Client: Which surface of the target does this binder cover?

Consultant: A broad patch of strands and loops, rich in aromatic side chains, on the YqgU-like 6-bladed beta-propeller domain-containing protein from Bacillaceae. All structures and outcomes here are computed, not measured.

Client: The target sequence is: MKKNFWVVCIIICMLIGCQSPSHPKEVSNAPALSNEEKQKPSKPLIFHNEPPKKLSIPFDQFSAVSEWLNDETILYIVNDGTGSIVHTFNLVSGETDVFYKSEEMIMSVEANKTYDMFLVRSAVSATEGKLSVLSDKGEELAEWKFDNSIDIVFSWNAFSGQQLVVSSFKEDWSYDSFLLDIRNKSMVKKDVTDPFVQWLSDQEIAYIDWNHDMPSLEAPLNAVNLNTQDKKQLKESVVMFHTYESLLLTVGAVDDNGIASYSFSYFPDLREIQSYQAPLLTLYSNYFIPYYDFVENSKMFYTFESNRAGNADGYTEGFQFISFDTTNGKKKVLAKNMENKPLKCSPNGIYCLYGYQLEQLIIPSTKEIVNLVELS

The starting 72-residue minibinder is: MKELSEEEREALLEELESLAEFIEERENVGSSMSRWNLALLERLIKEIKEGPENNGPLIHFIRYFIGRMRRR

Computed backbone of the complex, before any changes:
Amino acid sequence: MKKNFWVVCIIICMLIGCQSPSHPKEVSNAPALSNEEKQKPSKPLIFHNEPPKKLSIPFDQFSAVSEWLNDETILYIVNDGTGSIVHTFNLVSGETDVFYKSEEMIMSVEANKTYDMFLVRSAVSATEGKLSVLSDKGEELAEWKFDNSIDIVFSWNAFSGQQLVVSSFKEDWSYDSFLLDIRNKSMVKKDVTDPFVQWLSDQEIAYIDWNHDMPSLEAPLNAVNLNTQDKKQLKESVVMFHTYESLLLTVGAVDDNGIASYSFSYFPDLREIQSYQAPLLTLYSNYFIPYYDFVENSKMFYTFESNRAGNADGYTEGFQFISFDTTNGKKKVLAKNMENKPLKCSPNGIYCLYGYQLEQLIIPSTKEIVNLVELS
Amino acid sequence: MKELSEEEREALLEELESLAEFIEERENVGSSMSRWNLALLERLIKEIKEGPENNGPLIHFIRYFIGRMRRR
């Protein structure tokens, strides 16, 4: 009976399925402006949209663009020797303003689905983290500190907007998980099977149930009710998943040629509405999942796609930037020879931030890529 | 959790070292998050080299971290 080294490769692949490079955004007050009732082919009105203004920042202060405040305004982070500042920048007017100041180093800012609250992750020290929740005016609503913490992962509840699941990794590499409630300012420890979770409802979270003893490149997708601890299996095998307001994305069913299925389903009934196939590259330990984002209002999925399957280490051909319309199943190539870099689209989907510091903009409708940030 | 073989440790180490080169090449644009991740990665490399052979929580975290950071 062969008990062989395949165990190592499969165990390592478990880590890919836990990743979520960006949270989907829900915009309740910006109802898909990019896709509403416009008769595009017959209107020469595209030049009513002026080019976005450019953001000029001193070279030694810029940390990153981090999030959208709304359809026209981004949030960016600077450091100035005394701490960190989050600024607003309006792409239309070119105006900046101070949004939030901290004496700690700010790592990121991330909106909830409705863009009415903003999570600021700060490093108090190498082993102490802080989460601050801000209003859309930068006013602090709640704050939590995490001692003995080397990394923090979180998931906004898209259904309430008031809750997060947070997993804090300790110096011994184990983790504790917590349910945070912003309105009540409460923090309740929860036993969760996996630290990388996403919400299905006010009370249910989903996670990949990796087999720690027998590694695999795919594993079951499970749900648990945080109040009753009732568990159920959603799918037998996935490589990756992401939950949105009404859709569940799963990636899986990778065939012998390295072609995966990207499947979009309603939940809780898991009725598939659209799917497409794409090649996946492989790392030593995992499938390589390109960066992606989903625009809730337009139901448009944006991602990168390699030209072929195969080993990621030998791959030099670049990526195609694609859109997938989850309402009709139409896939389009918007640009070729792209690098796979972080992507975060505006709530209305008119712009997508792009780059390791989100320093560029992609404009899906015109297929243009422009520099947003100019360092001085 | 099963004990990690020598081959498995070396494979993880090679992947972590490759990831460190990737992050360092882009450090010129230098976000606070990238600096944080590089510091954490250097600690992971040290722990895998010098730490106990059987550290399940560390190995689980490394697999998570590689997956998060390897989106090229």

Binder Arg72, at the C-terminus, has no lasting target contact. Is Arg72→Val an improvement or a regression?

Consultant: A predicted improvement, and this variant becomes the current lead. The binder shifts, and Val72 settles against target Phe288, Ala312 and Phe319. A compact nonpolar side chain probably suits that hydrophobic patch better than a long, charged one.

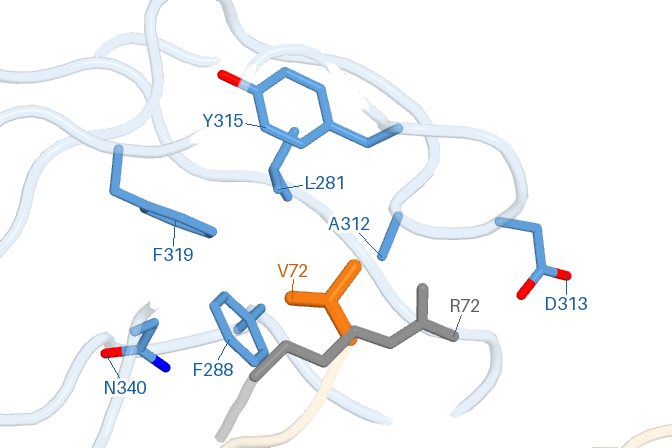
Arg72→Val near target Phe288, Ala312 and Phe319, with the old side chain gray, the new one orange and target residues blue. In every panel, a dashed line is a polar contact in that particular model; the discussion ignores those that don't recur across predictions.

Client: Binder Ala11, in helix 1, rests against target Tyr284. How does Ala11→Gly change binding?

Consultant: It leaves predicted binding as is, so alanine stays. Glycine only grazes that tyrosine, suggesting the methyl group contributes little.

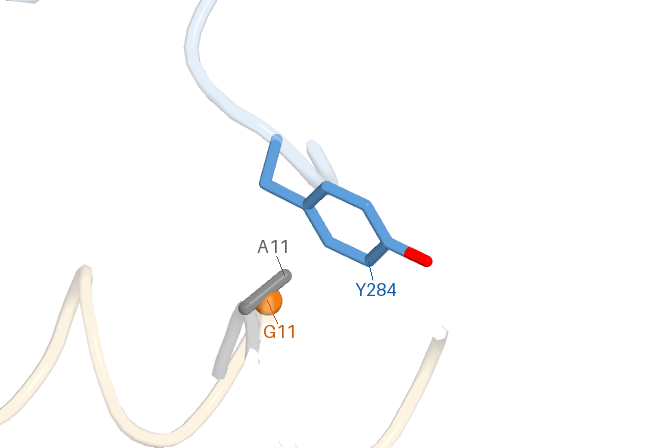
Ala11→Gly beside target Tyr284.

Client: Binder Arg26, in helix 1, brushes target Glu339 and Tyr356. What happens with Arg26→Lys?

Consultant: Modelled binding stays put, and arginine remains. Lysine keeps the positive charge and the same faint contacts, which may be why it is tolerated.

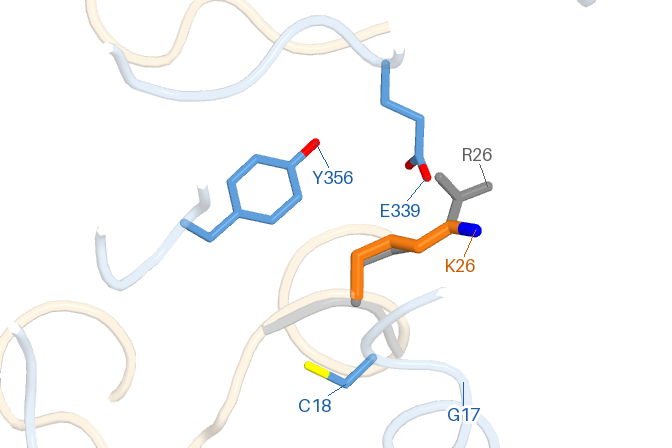
Arg26→Lys near target Glu339 and Tyr356.

Client: Binder Phe22 in helix 1 leans on target Tyr356, while binder Arg35 in helix 2 skims target Asn79 and Met105. Would Phe22→Tyr/Arg35→Val be an upgrade?

Consultant: No, the prediction is more of a wash, and neither is kept. Tyr22 adds a hydrogen bond to target Tyr356, while Val35 makes no stable contact. The effects could be small or could cancel.

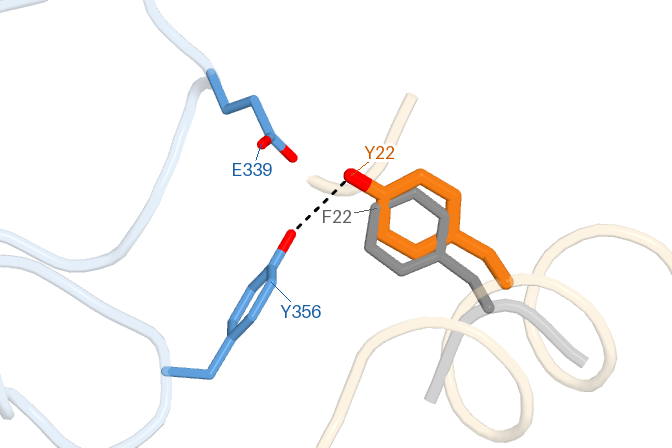
Phe22→Tyr near target Glu339 and Tyr356.

Client: Binder Glu27, in the loop after helix 1, lies against target Tyr356. Could Glu27→Ile boost binding?

Consultant: No, it is predicted to reduce binding. Isoleucine loses that contact, and hydrogen bonds from binder Ser31 to the target Ser63 backbone and from binder Arg71 to target Tyr291 disappear. The replacement may change how the binder sits.

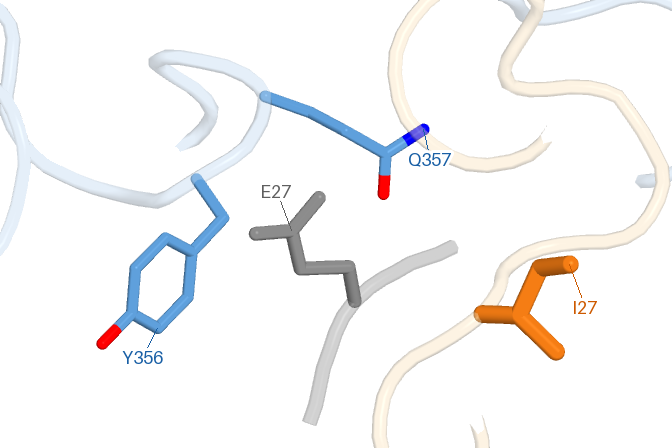
Glu27→Ile near target Tyr356 and Gln357.

Client: Binder Met69, in helix 3, hydrogen-bonds through its backbone to target Tyr291. Is Met69→Ile an improvement or a regression over the current lead?

Consultant: A computed regression. The backbone bond survives, but binder Glu15 loses its hold on target Tyr284, and binder Arg70 its packing against target Ile289. Isoleucine branches close to the backbone and may nudge the helix, though the local contact doesn't explain the result.

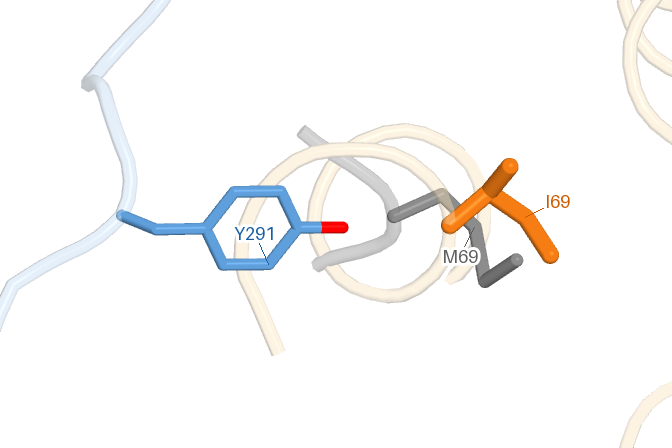
Met69→Ile beside target Tyr291.

Client: Back at binder Glu27, which touches target Tyr356, what does Glu27→Val do to binding?

Consultant: It erodes predicted binding, so glutamate stays. Valine still touches the tyrosine, so losing that contact cannot explain both results here. Valine and isoleucine are both nonpolar and beta-branched; this loop may prefer a flexible, polar residue.

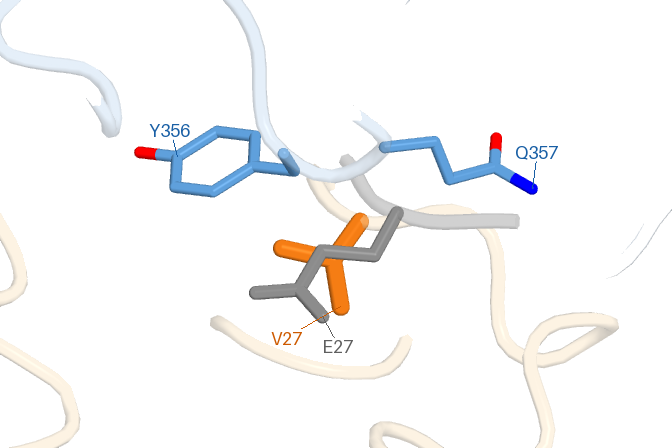
Glu27→Val near target Tyr356 and Gln357.

Client: Binder Met33 in helix 2 meets target Met107. In the binder's tail, Arg70 lies against target Ile289 and Tyr291 and hydrogen-bonds with Ile289 and Asn340. What happens with Met33→Ile/Arg70→Lys?

Consultant: Predicted binding decreases, and both are dropped. Lys70 preserves those contacts, but Ile33 only grazes target Met107, and neighboring binder Ser32 loses contacts with target Ser63 and Met107. That points toward the loss of methionine's reach, although neither replacement is tested alone.

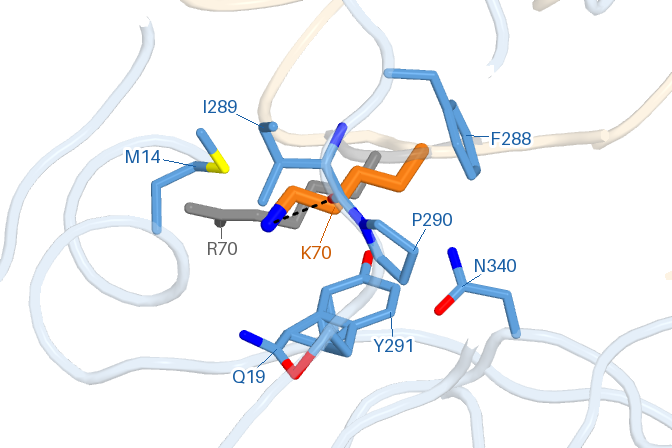
Arg70→Lys near target Phe288, Ile289, Tyr291 and Asn340.

Client: Binder Leu12, in helix 1, lightly touches target Tyr284 and Ser285. Would swapping in Leu12→Ala be an upgrade?

Consultant: No, a wash in the model, so leucine stays. Alanine still brushes target Tyr284. Binder Glu8 and Glu15 lose contacts with that loop while binder Ile66 gains one, perhaps compensating.

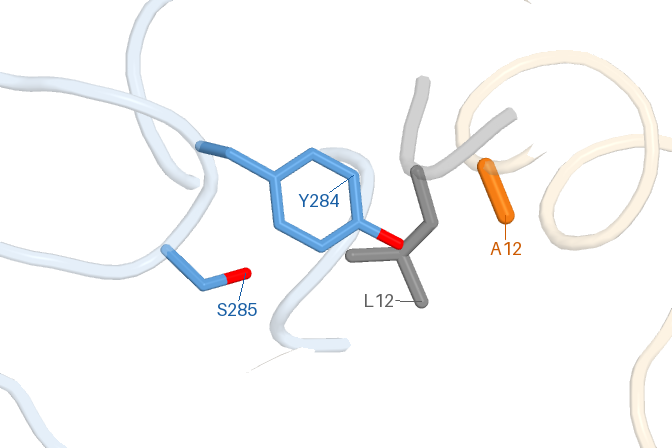
Leu12→Ala beside target Tyr284 and Ser285.

Client: Lys2, near the binder's N-terminus, just reaches target Asp213. Could Lys2→His strengthen binding?

Consultant: No, binding is expected to stay level, and lysine remains. Histidine sits more closely against the aspartate, but contact from this probably mobile end seems to matter little.

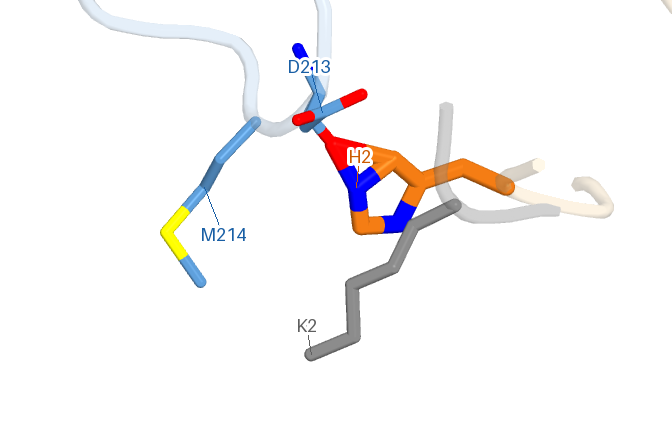
Lys2→His near target Asp213 and Met214.

Client: Binder Phe61, in helix 3, nestles among target Asp151, Phe169 and Trp173, and binder Arg70 holds target Ile289, Tyr291 and Asn340. Is Phe61→Leu/Arg70→Asn a step forward or back?

Consultant: A step back in predicted binding, so neither is kept. Leu61 no longer reaches target Asp151, and Asn70 only rests against target Phe288, without arginine's hydrogen bonds. Either smaller side chain could be responsible.

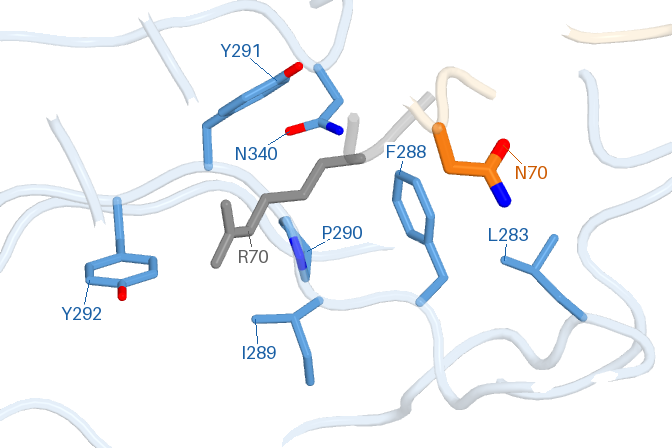
Arg70→Asn near target Phe288, Ile289, Tyr291 and Asn340.

Client: Binder Phe22 contacts target Tyr356, and binder Tyr64 in helix 3 covers target Val153 and Phe196. How does Phe22→His/Tyr64→Trp change binding?

Consultant: It boosts predicted binding, and both replacements join Val72 in the current lead. His22 keeps its packing and adds a hydrogen bond to target Tyr356, while Trp64 lays a larger ring over the same hydrophobic pair. Binder Arg43, Glu47 and His60 gain contacts with target Ile150, Trp173 and Phe196, respectively. Fuller burial by tryptophan is plausible, especially as Tyr22 made a similar bond in a level variant, but neither replacement can be credited alone.

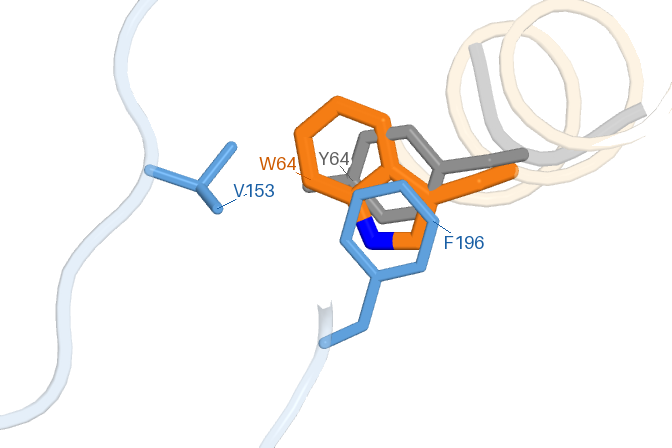
Tyr64→Trp beside target Val153 and Phe196.

Client: Binder Leu58, in helix 3, presses on target Trp173. What happens to binding with Leu58→Phe?

Consultant: It decreases in the model, so leucine stays. Phenylalanine still touches the tryptophan, but binder Glu47 loses its hydrogen bond to it, and binder Arg43 leaves target Ile150. The larger ring probably crowds an already well-surrounded site.

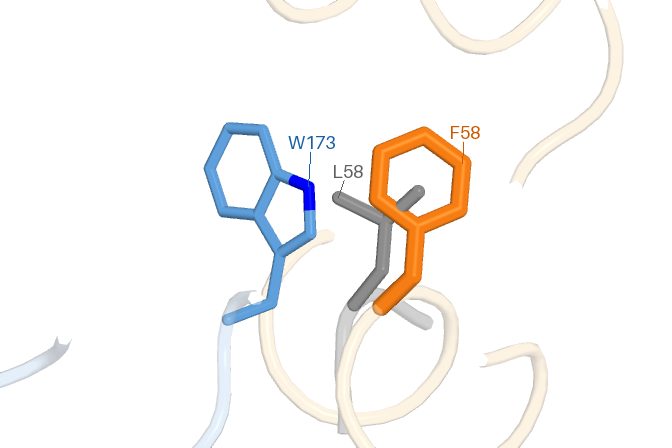
Leu58→Phe beside target Trp173.

Client: Binder Phe61 touches target Asp151, Phe169 and Trp173, while binder Arg70 now engages target Phe288 as well as Ile289, Tyr291 and Asn340. Would Phe61→Tyr/Arg70→Gln be an upgrade?

Consultant: No, computed binding is about even, and the current lead stands. Tyr61 adds a hydrogen bond to target Asp151. Gln70 loses the bond to target Asn340 but still lies against Phe288 and Tyr291 and bonds to the Ile289 backbone, which may be enough.

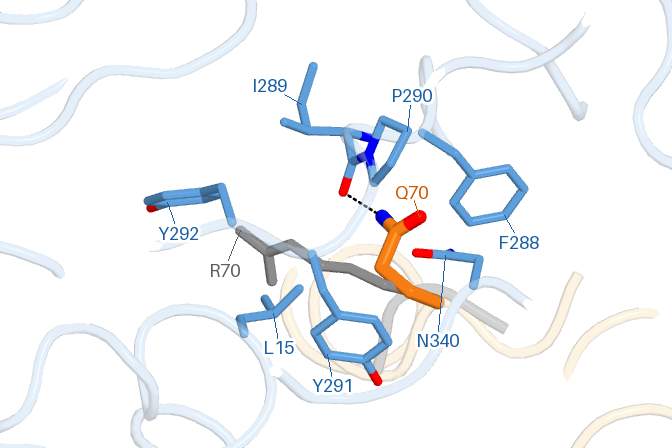
Arg70→Gln near target Phe288, Ile289, Tyr291 and Asn340.

Client: Could Phe61→Tyr alone, amid those same three target residues, boost binding?

Consultant: No, predicted binding stays level, so phenylalanine remains. Tyrosine keeps the packing and again bonds to target Asp151, perhaps only repaying the cost of taking its hydroxyl out of water. This also suggests that Arg70→Gln is roughly neutral.

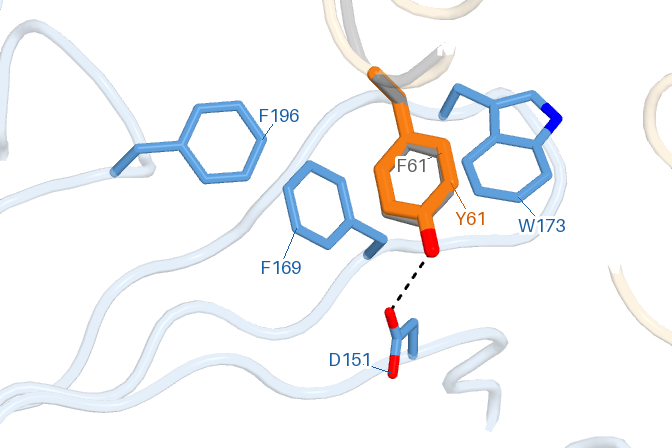
Phe61→Tyr among target Asp151, Phe169 and Trp173.

Client: In the current lead, binder Arg26 forms a salt bridge with target Glu339, close to the like charge of target Lys341. Is Arg26→Pro an improvement or a regression?

Consultant: A predicted regression. Proline has no lasting target contact, and binder His22 and Glu27 both lose target Tyr356. Besides removing the salt bridge, proline lacks a backbone amide hydrogen and probably distorts the end of helix 1.

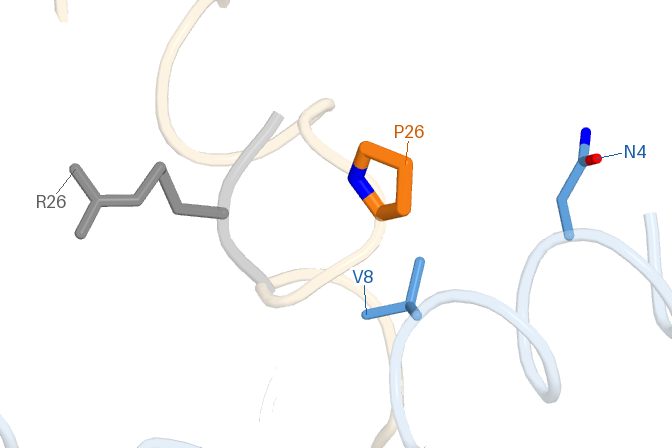
Arg26→Pro, with the old binder laid onto the new pose and target Asn4 and Val8 drawn.

Client: Which design comes out best overall?

Consultant: The one carrying Phe22→His/Tyr64→Trp/Arg72→Val. Its predicted binding is far better than the starting design's, and its interface is modelled with confidence.

Its sequence is: MKELSEEEREALLEELESLAEHIEERENVGSSMSRWNLALLERLIKEIKEGPENNGPLIHFIRWFIGRMRRV

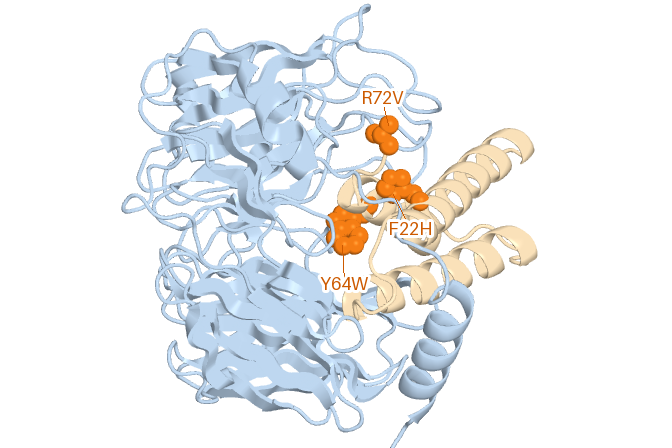
The final complex, with the target pale blue, the binder pale orange and the side chains that differ from the start as orange spheres.

Client: So what does this target want from a binder?

Consultant: The predictions favor nonpolar cover for its aromatic patches. That means a compact hydrophobic residue at binder position 72, against target Leu281, Phe288 and Phe319, and tryptophan at binder position 64, over target Val153 and Phe196, together with histidine at binder position 22 beside target Tyr356. Around target Trp173, they favor leucine at binder position 58 and phenylalanine or tyrosine at 61.

On the binder's polar side, they favor glutamate at 27, a positive residue at 26, and a side chain at 70 long enough to hydrogen-bond to the target Ile289 backbone. Methionine is preferred at binder position 69 and, less certainly, at 33.

They argue against proline at binder position 26, beta-branched residues at 27 or 69, extra bulk at 58, and shrinking 61 and 70 together. An added hydrogen bond does not by itself ensure better predicted binding.